The target is osteoclast-stimulating factor 1 from chicken (Gallus gallus): MSKPPPKPAKPGQVKVFRALYTFEPRTPDELYFEEGDIIYISDMSDTNWWKGTCKGRTGLIPSNYVAEQAESIDNPLHEAAKRGNLSWLRECLDNQVGVNGLDKAGNTALYWACHGGHKDIVDVLFTQANLELNQQNKLGDTALHAAAWKGYADIVEMLLAKGARTDLKNNEKKLALDMATNAACASLLKKKQTAGTARTFK

The starting binder is a nanobody, numbered sequentially along its chain: EVQLVESGGGLVQPGGSLTLSCAASGFTVSSYAMAWYRQAPGKKRELVAAIRSSGTLIYMDSVKGRFTISRDNAKNSVYLQMNSLRAEDTAVYYCARYVPPGIGEDSWGQGTLVTVSS

Predicted structure:
């Protein structure tokens, strides 16, 4: 193998830029990239030649060929989801930012969208192939736990309709139902759990 | 206010050696990538060698092993040591900052002529 896979950047040490133009290297230490590529910049000490990583490859890039997308952020999809910024979320997805990536707490962007009550973000994430609905973070919580705890019954309903599991327990041995903070969320979760098992007439 | 003055060119026999100098003013050479370019009659100006602000050295294949680029930060100067010279090295040599495409080449000196001839 010629080099290891890319590693997540440390917080505050990397800025996210977008390529304005395709760049053809002239020297071996320059990085090839295409218009629209997302470039993670780690060193700007030379005014004209910055150190960047694109699609797992690292090299020098021309500073006039890129524009800063947003704040320097380790997990741009997560931040877009957390903030409810739909246009930024779409930009991330359009540039192949992984939909199931995990932050330091083990959370997905879906978790943060549900935690923040951002229904429009949840809708867009649901369009993504291979979206993981049931990822448990380092506390064992799923997006369904977050929506139930935060009391967003509309998001609980959306997750259940998409097939989110209701039987996963967090590290405190609690189901999403056990974390529901209002009757609407509890009712939706009870109804779905009952429908998922064989009912007998009593 | 950016100025680059090349010197040290001349007539030399094949196999000979020559040292080119570039005195810079209006900026600090160690803060930029610096390069030597050359232009033979009827040809486009081409990159020969570069030195990154980090000190990394870059040589085009046509001169690798024969030419050495260096800088002296105290004198704010860049040098090109040319050894084993060949007729095809005949050109006007220019010193400049090595910049990305689309950044204005706002300062070229007069260059210094190197002629390799018996």
């Amino acid at each position: 193998m010629s080099k290891p896979p890319p590693k997540p950047a440390k917080p505050g040490q990397v800025k996210v830029f977008r390529a304005l133009y395709t760049f053809e290297p002239r020297t071996p230490d320059e990085l090839y990239f295409e218009e629209g590529d997302i470039i993670y910049i780690s060193d700007m000490s030379d005014t004209n030649w910055w150190k960047g990583t694109c699609k797992g490859r690292t090299g020098l890039i021309p500073s006039n060929y890129v524009a800063e997308q947003a704040e320097s952020i380790d997990n741009p999809l997560h931040e877009a989801a957390k903030r409810g910024n739909l246009s930024w979320l779409r930009e991330c997805l359009d540039n192949q930012v992984g939909v199931n990536g995990l932050d330091k707490a083990g959370n997905t962007a879906l978790y943060w969208a549900c935690h923040g009550g951002h229904k429009d973000i949840v809708d867009v994430l649901f369009t993504q192939a291979n979206l993981e609905l049931n990822q448990q973070n380092k506390l064992g919580d799923t997006a369904l736990h977050a929506a139930a705890w935060k009391g967003y019954a509309d998001i609980v309903e959306m997750l259940l309709a998409k097939g989110a599991r209701t039987d996963l327990k967090n590290n405190e041995k609690k189901l999403a139902l056990d974390m529901a903070t209002n009757a609407a969320c509890a009712s939706l979760l009870k109804k779905k759990q009952t429908a998922g098992t064989a009912r007998t007439f009593k | 206010e950016v100025q680059l003055v090349e010197s040290g060119g001349g007539l030399v026999q094949p196999g000979g050696s020559l040292t080119l100098s570039c005195a810079a003013s209006g900026f600090t050479v160690s803060s930029y990538a610096m390069a030597w370019y050359r232009q033979a009659p009827g040809k486009k100006r081409e990159l020969v060698a570069a030195i990154r602000s980090s000190g990394t050295l870059i040589y085009m294949d046509s001169v690798k092993g024969r030419f050495t680029i260096s800088r002296d930060n105290a004198k704010n100067s860049v040098y090109l040591q040319m050894n084993s010279l060949r007729a095809e090295d005949t050109a006007v040599y220019y010193c400049a900052r090595y910049v990305p495409p689309g950044i204005g080449e706002d300062s070229w000196g007069q260059g210094t002529l190197v002629t390799v001839s018996s």

Every structure and outcome here comes from computation, and none from measurement.

## Candidate 1: A33M and R52P

The binder's Ala33 only grazes the target, while its Arg52 forms salt bridges with target Asp29 and Glu30. Set against the starting design, our first template, the A33M/R52P variant is predicted to bind less well.

Met33 reaches target Trp49 and Leu60, but Pro52 gives up both salt bridges. The added packing may not repay the loss of a partner for those acids.

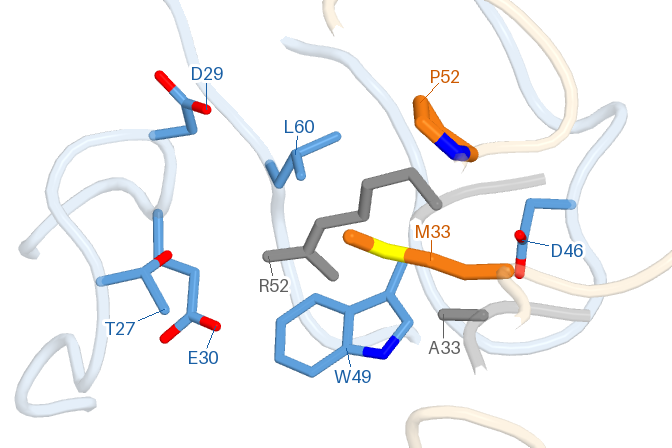
R52P and A33M, with old side chains in gray, new ones in orange and target residues, including Asp29, Glu30 and Trp49, in blue. Dashes in these pictures mark polar contacts in a single prediction; the discussion ignores those that don't recur across predictions.

## Candidate 2: S31T, R52Y and I103L

S31T changes a serine skimming target Asp46, R52Y replaces the salt-bridging arginine, and I103L alters a contact with target Asn64. Predicted affinity falls.

Tyr52 hydrogen-bonds to target Glu30 and lies against Trp49 and Leu60, Thr31 bonds to target Thr47, and Leu103 keeps the old contact. The salt bridges are gone, but with so much gained, the contacts do not clearly explain the drop.

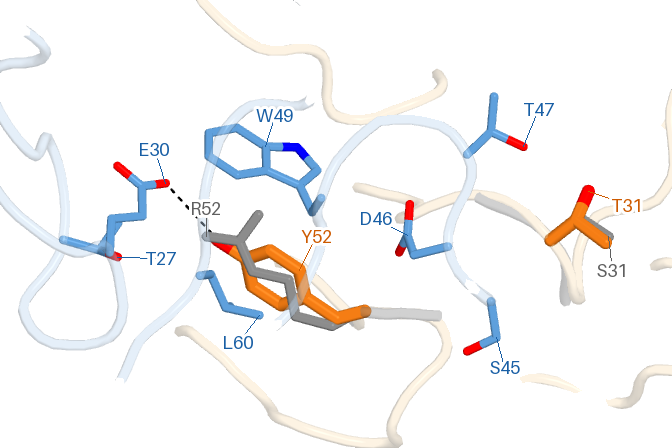
R52Y and S31T near target Glu30, Thr47 and Trp49, with the old binder laid onto the new pose.

## Candidate 3: S31K, P100L and P101M

The binder's Ser31 has little contact, but Pro100 nestles against target Asn48, Trp49 and Pro62, and Pro101 meets target Asn64 and Tyr65. Introducing S31K, P100L and P101M sharply decreases predicted affinity.

No reliable binding pose emerges. Proline rings stiffen a loop and fit well against aromatic side chains, so losing both is a plausible cause.

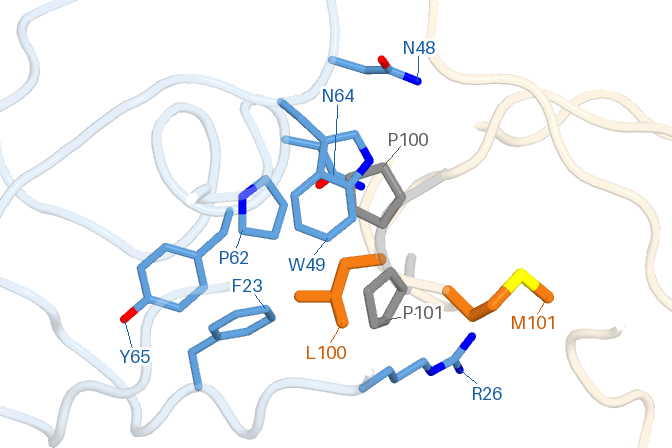
P100L and P101M beside target Trp49, Pro62, Asn64 and Tyr65.

## Candidate 4: S31T, S53A and V99L

In the template, Ser31 brushes target Asp46, Ser53 hydrogen-bonds to it, and Val99 hardly reaches target Asn48 and Trp49. By comparison, the S31T/S53A/V99L variant shows superior predicted binding and becomes the template.

Thr31 and Ala53 make only glancing contact, while Leu99 gains a backbone hydrogen bond to target Arg26. Leucine may help position the CDR3 loop, though the credit belongs to the trio.

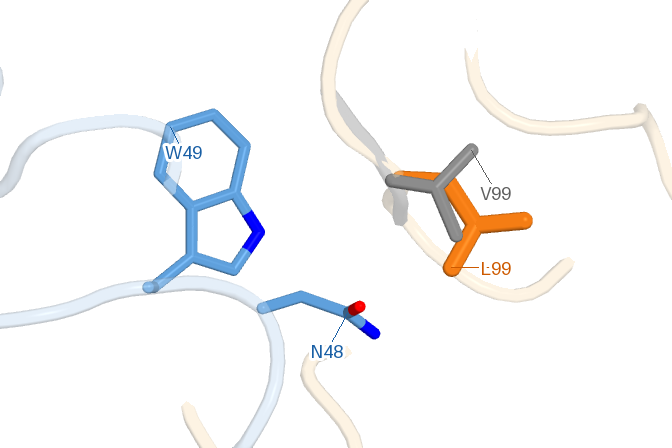
V99L near target Asn48 and Trp49.

## Candidate 5: V29F, A53G and Y98G

V29F and A53G modify binder positions with little or no contact, while Y98G removes a tyrosine that engages target Arg26, Thr27, Glu30 and Trp49. Computed affinity falls steeply.

The binder cannot be placed with confidence. Losing such a well-connected ring is the likeliest reason, and two new glycines may also loosen the loops.

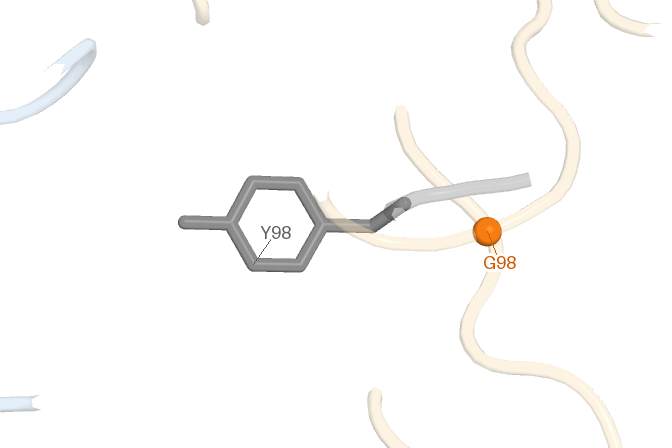
Y98G, with the old binder laid onto the new pose.

## Candidate 6: A33M and L99V

The binder's Ala33 sits at the edge of target Asp46 and Trp49, and Leu99 has its backbone bond to target Arg26. Introducing A33M and L99V greatly decreases expected affinity.

There is no trustworthy pose to inspect. The starting design docked with valine at 99, so suspicion leans toward methionine crowding the interface.

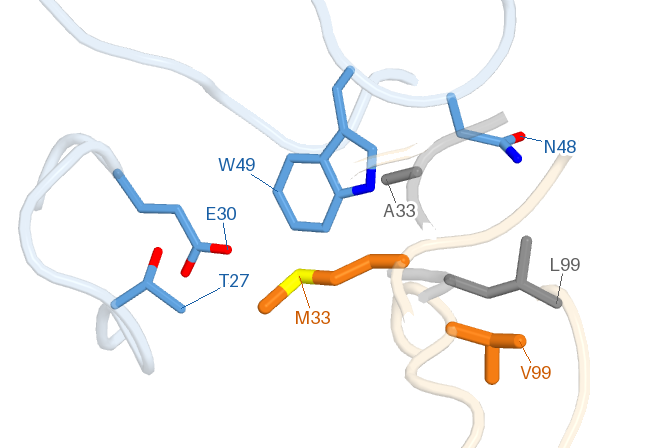
L99V and A33M near target Glu30, Asn48 and Trp49.

## Candidate 7: R52Y and I58Y

The binder's Arg52 pairs with target Asp29 and Glu30, and Ile58 rests on target Thr27 and Asp29. Set against the template, the R52Y/I58Y variant is predicted to bind better, and both substitutions carry forward.

Tyr52 hydrogen-bonds to target Thr27 and Glu30 while covering Trp49 and Leu60. Tyr58 lies against target Thr27 and Pro28, and binder Thr31 and Tyr32 pick up target Thr47. Tyrosine seems suited to this partly polar, partly greasy patch, but R52Y also appeared in the unsuccessful candidate 2, so the accompanying substitutions matter.

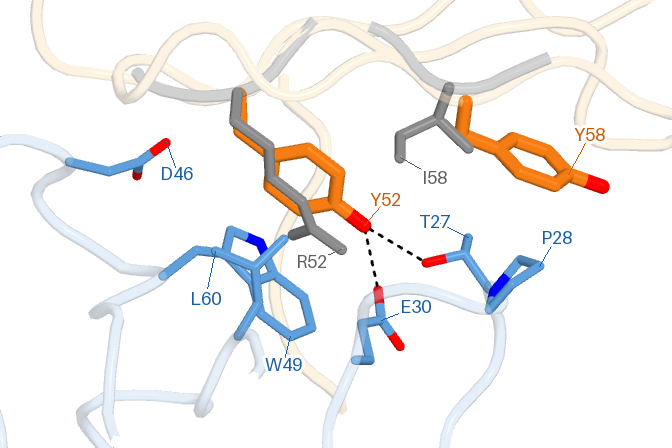
R52Y and I58Y near target Thr27, Pro28, Glu30 and Trp49, with the old binder laid onto the new pose.

## Candidate 8: T31D and A33M

T31D and A33M modify two binder residues that make backbone hydrogen bonds, to target Thr47 and Asp46 respectively. Modelled affinity drops a long way.

Those bonds survive, and Met33 touches target Trp49, but Tyr52 loses that tryptophan and both its hydrogen bonds. Methionine may compete for space here, consistent with all three setbacks involving A33M. Asp31 also brings a negative charge near target Asp46.

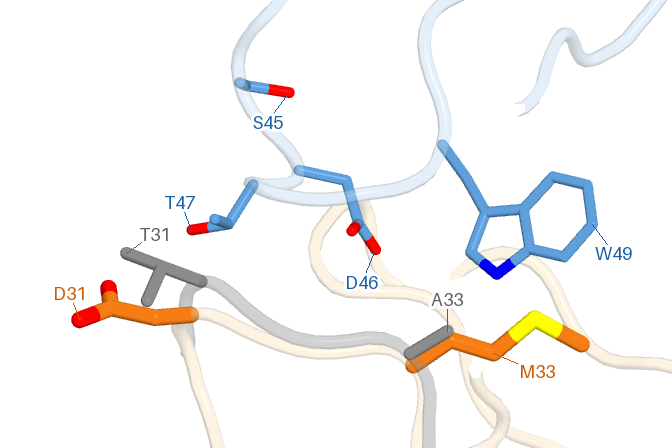
T31D and A33M beside target Asp46, Thr47 and Trp49.

## Candidate 9: S54T, L57T and I103A

The binder's Ser54 and Leu57 only skim the target, and Ile103 leans on target Asn64. Introducing S54T, L57T and I103A leaves predicted affinity about unchanged, so the template stays.

Both threonines remain peripheral. Ala103 mostly lets go of target Asn64, which binder Pro100 now reaches, and a little packing disappears elsewhere. These positions appear fairly tolerant.

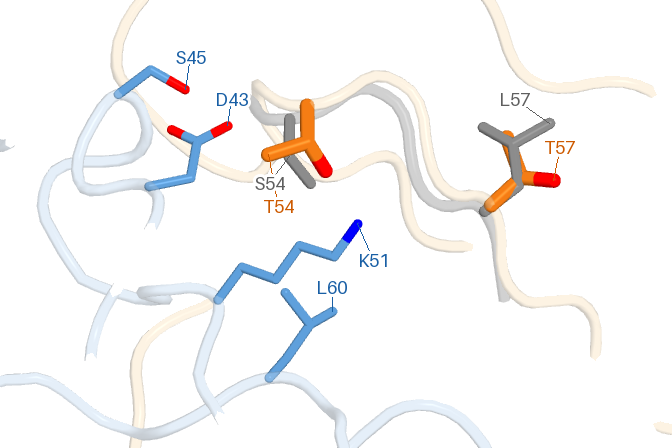
S54T and L57T near target Asp43, Ser45, Lys51 and Leu60.

## Candidate 10: V29F, T56I and L57T

The binder's Val29 has no lasting contact, Thr56 touches target Asp29 and Leu60, and Leu57 grazes that same aspartate. Compared with the template, the V29F/T56I/L57T variant has slightly superior predicted binding and takes its place.

Phe29 stays off the interface, Ile56 keeps only the aspartate contact, and Thr57 remains marginal. Binder Thr31 adds a hydrogen bond to target Thr47, but other contacts vanish, leaving no clear explanation for the small gain.

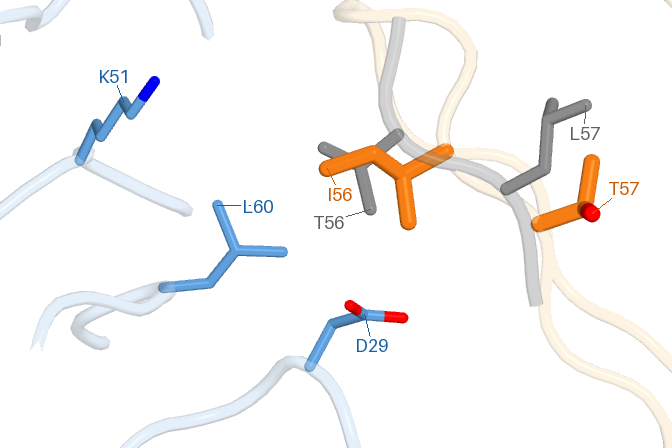
T56I and L57T near target Asp29, Lys51 and Leu60.

## Candidate 11: F29V, T31S and L99V

Three reversions modify the binder: F29V away from the interface, T31S at target Thr47, and L99V at target Arg26. Expected affinity falls.

Ser31 and Val99 keep the backbone bonds, but the extra hydrogen bond to target Thr47 goes. That loss may contribute, as may subtler changes in loop shape.

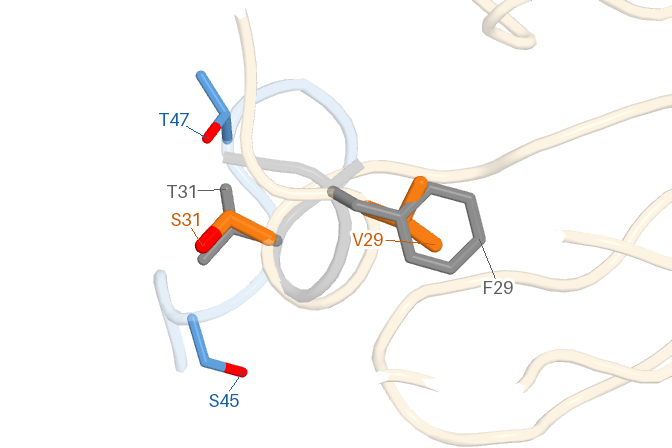
T31S and F29V, shown with target Ser45 and Thr47.

## Candidate 12: T31S and Y52R

The binder's Thr31 holds target Thr47, while Tyr52 spans target Thr27, Glu30, Trp49 and Leu60. Introducing T31S and Y52R decreases predicted affinity by a wide margin.

Ser31 keeps only the backbone bonds. Arg52 restores the salt bridges to target Asp29 and Glu30 but misses Trp49. In this template, aromatic packing may be worth more than charge pairing, which carries a cost in shedding water.

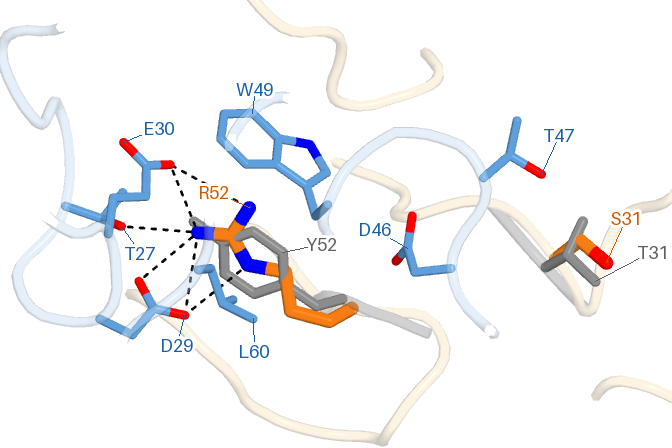
Y52R and T31S near target Asp29, Glu30, Thr47 and Trp49.

## Candidate 13: Y98Q and P101L

The binder's Tyr98 links target Arg26, Glu30 and Trp49, and Pro101 tucks against target Phe23, Arg26 and Tyr65. Set against the template, the Y98Q/P101L variant is far inferior in computed binding.

Gln98 retains just a backbone bond to target Trp49. Leu101 leaves the two aromatic rings and touches target Glu172, while binder Tyr52 loses its hydrogen bonds. The flexible replacements probably cannot reproduce the fit of the original rings.

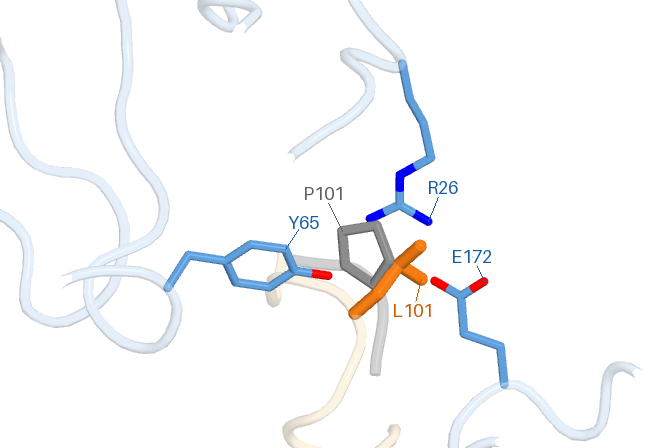
P101L near target Arg26, Tyr65 and Glu172, with the old binder laid onto the new pose.

## Candidate 14: Y52K, P101S and I103N

Y52K, P101S and I103N put polar side chains where the binder meets target Trp49, Tyr65 and Asn64, respectively. Predicted affinity plunges.

The pose is too uncertain to read. Stripping nonpolar surface from two loops at once likely leaves too little to hold the target's aromatic residues.

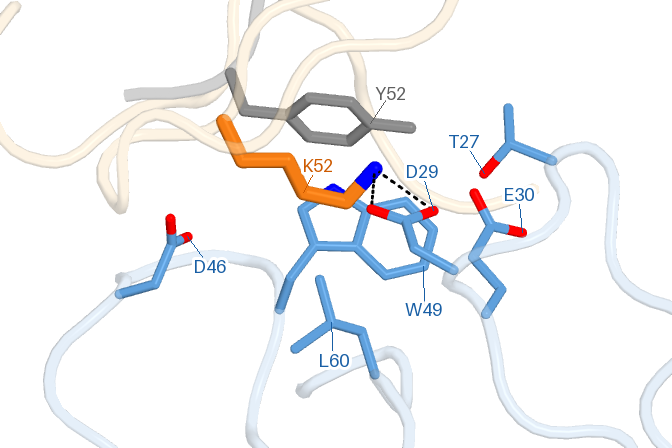
Y52K near target Asp29, Glu30, Trp49 and Leu60.

## Candidate 15: Y32L, L99D and P101Y

The binder's Tyr32 rests on target Thr47, Leu99 bonds to target Arg26, and Pro101 sits against target Phe23 and Tyr65. Introducing Y32L, L99D and P101Y severely decreases modelled affinity.

No dependable pose forms, even though aspartate could in principle pair with the arginine. Tyrosine may be too large for the proline's niche, but the three effects cannot be separated.

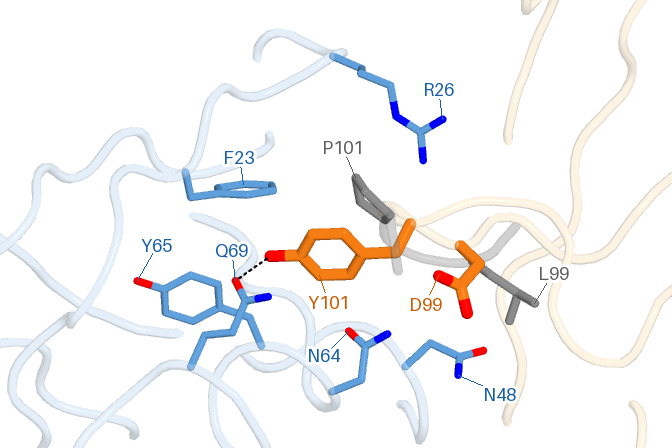
P101Y and L99D near target Phe23, Arg26, Asn64 and Tyr65.

## Candidate 16: Y52R, I56T and L99V

In the template, Tyr52 covers target Trp49 and Leu60, Ile56 touches target Asp29, and Leu99 bonds to target Arg26. By comparison, the Y52R/I56T/L99V variant is predicted to bind far less well.

Arg52 again trades the tryptophan for salt bridges, and Thr56 makes scant contact. Binder Val99 and Tyr98 both lack the bonds to target Arg26, suggesting that CDR2 and CDR3 loosen together.

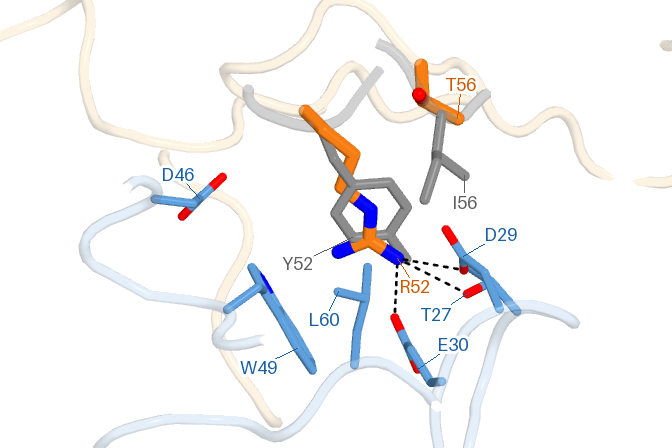
Y52R and I56T near target Asp29, Glu30, Trp49 and Leu60.

## Candidate 17: T31S, Y98R and L99V

T31S modifies the binder's contact with target Thr47, while Y98R and L99V replace two partners of target Arg26. Computed affinity falls.

Arg98 forms salt bridges with target Asp29 and Glu30, but sits close to the positive Arg26. Ser31 and Val99 are left with faint contacts, and Tyr52 shifts its hydrogen bonding to target Asp29. Repulsion and displaced neighbours plausibly outweigh the new charge pairs.

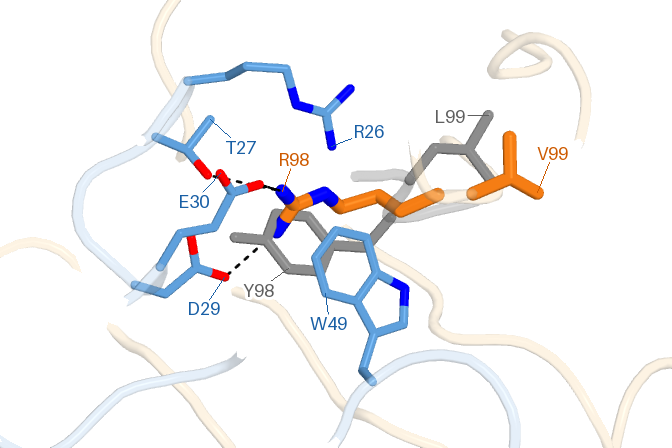
Y98R and L99V near target Arg26, Asp29 and Glu30, with the old binder laid onto the new pose.

## What this target wants

The best design overall is candidate 10: EVQLVESGGGLVQPGGSLTLSCAASGFTFSTYAMAWYRQAPGKKRELVAAIYASGITYYMDSVKGRFTISRDNAKNSVYLQMNSLRAEDTAVYYCARYLPPGIGEDSWGQGTLVTVSS

It carries V29F, S31T, R52Y, S53A, T56I, L57T, I58Y and V99L. Its predicted binding is far better than that of the starting design, although confidence in the modelled interface is only moderate.

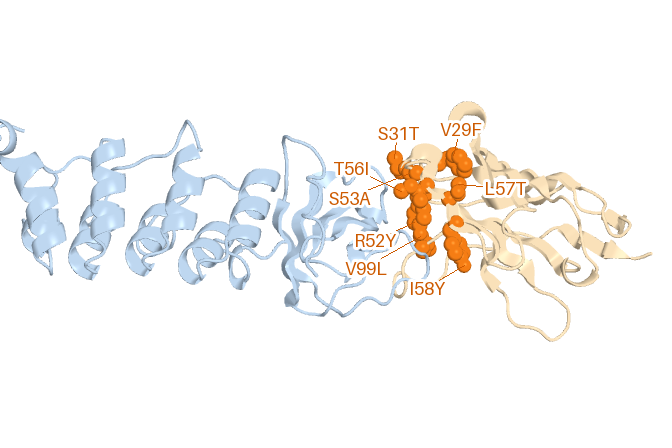
The final complex, with the target in pale blue, the binder in pale orange and side chains that differ from the start as orange spheres.

The predictions favor a binder built around rings. Tyrosines at 52 and 98 both lie against target Trp49 and hydrogen-bond to Glu30, with Tyr98 also holding target Arg26. A tyrosine at 58 covers target Thr27 and Pro28. Prolines at 100 and 101 fit the surface formed by target Phe23, Trp49, Pro62 and Tyr65.

Around that core, they favor threonine at binder position 31 to bond with target Thr47, leucine at 99 with its backbone bond to target Arg26, and small alanines at 33 and 53 near target Asp46. Binder positions 54, 57 and 103 look more forgiving.

They argue against methionine at 33, against replacing Tyr98 or the CDR3 prolines, and against trading the final design's central tyrosines for positive charges, however inviting the target's acids look. Because the substitutions always came in groups, each preference is an inference from combinations.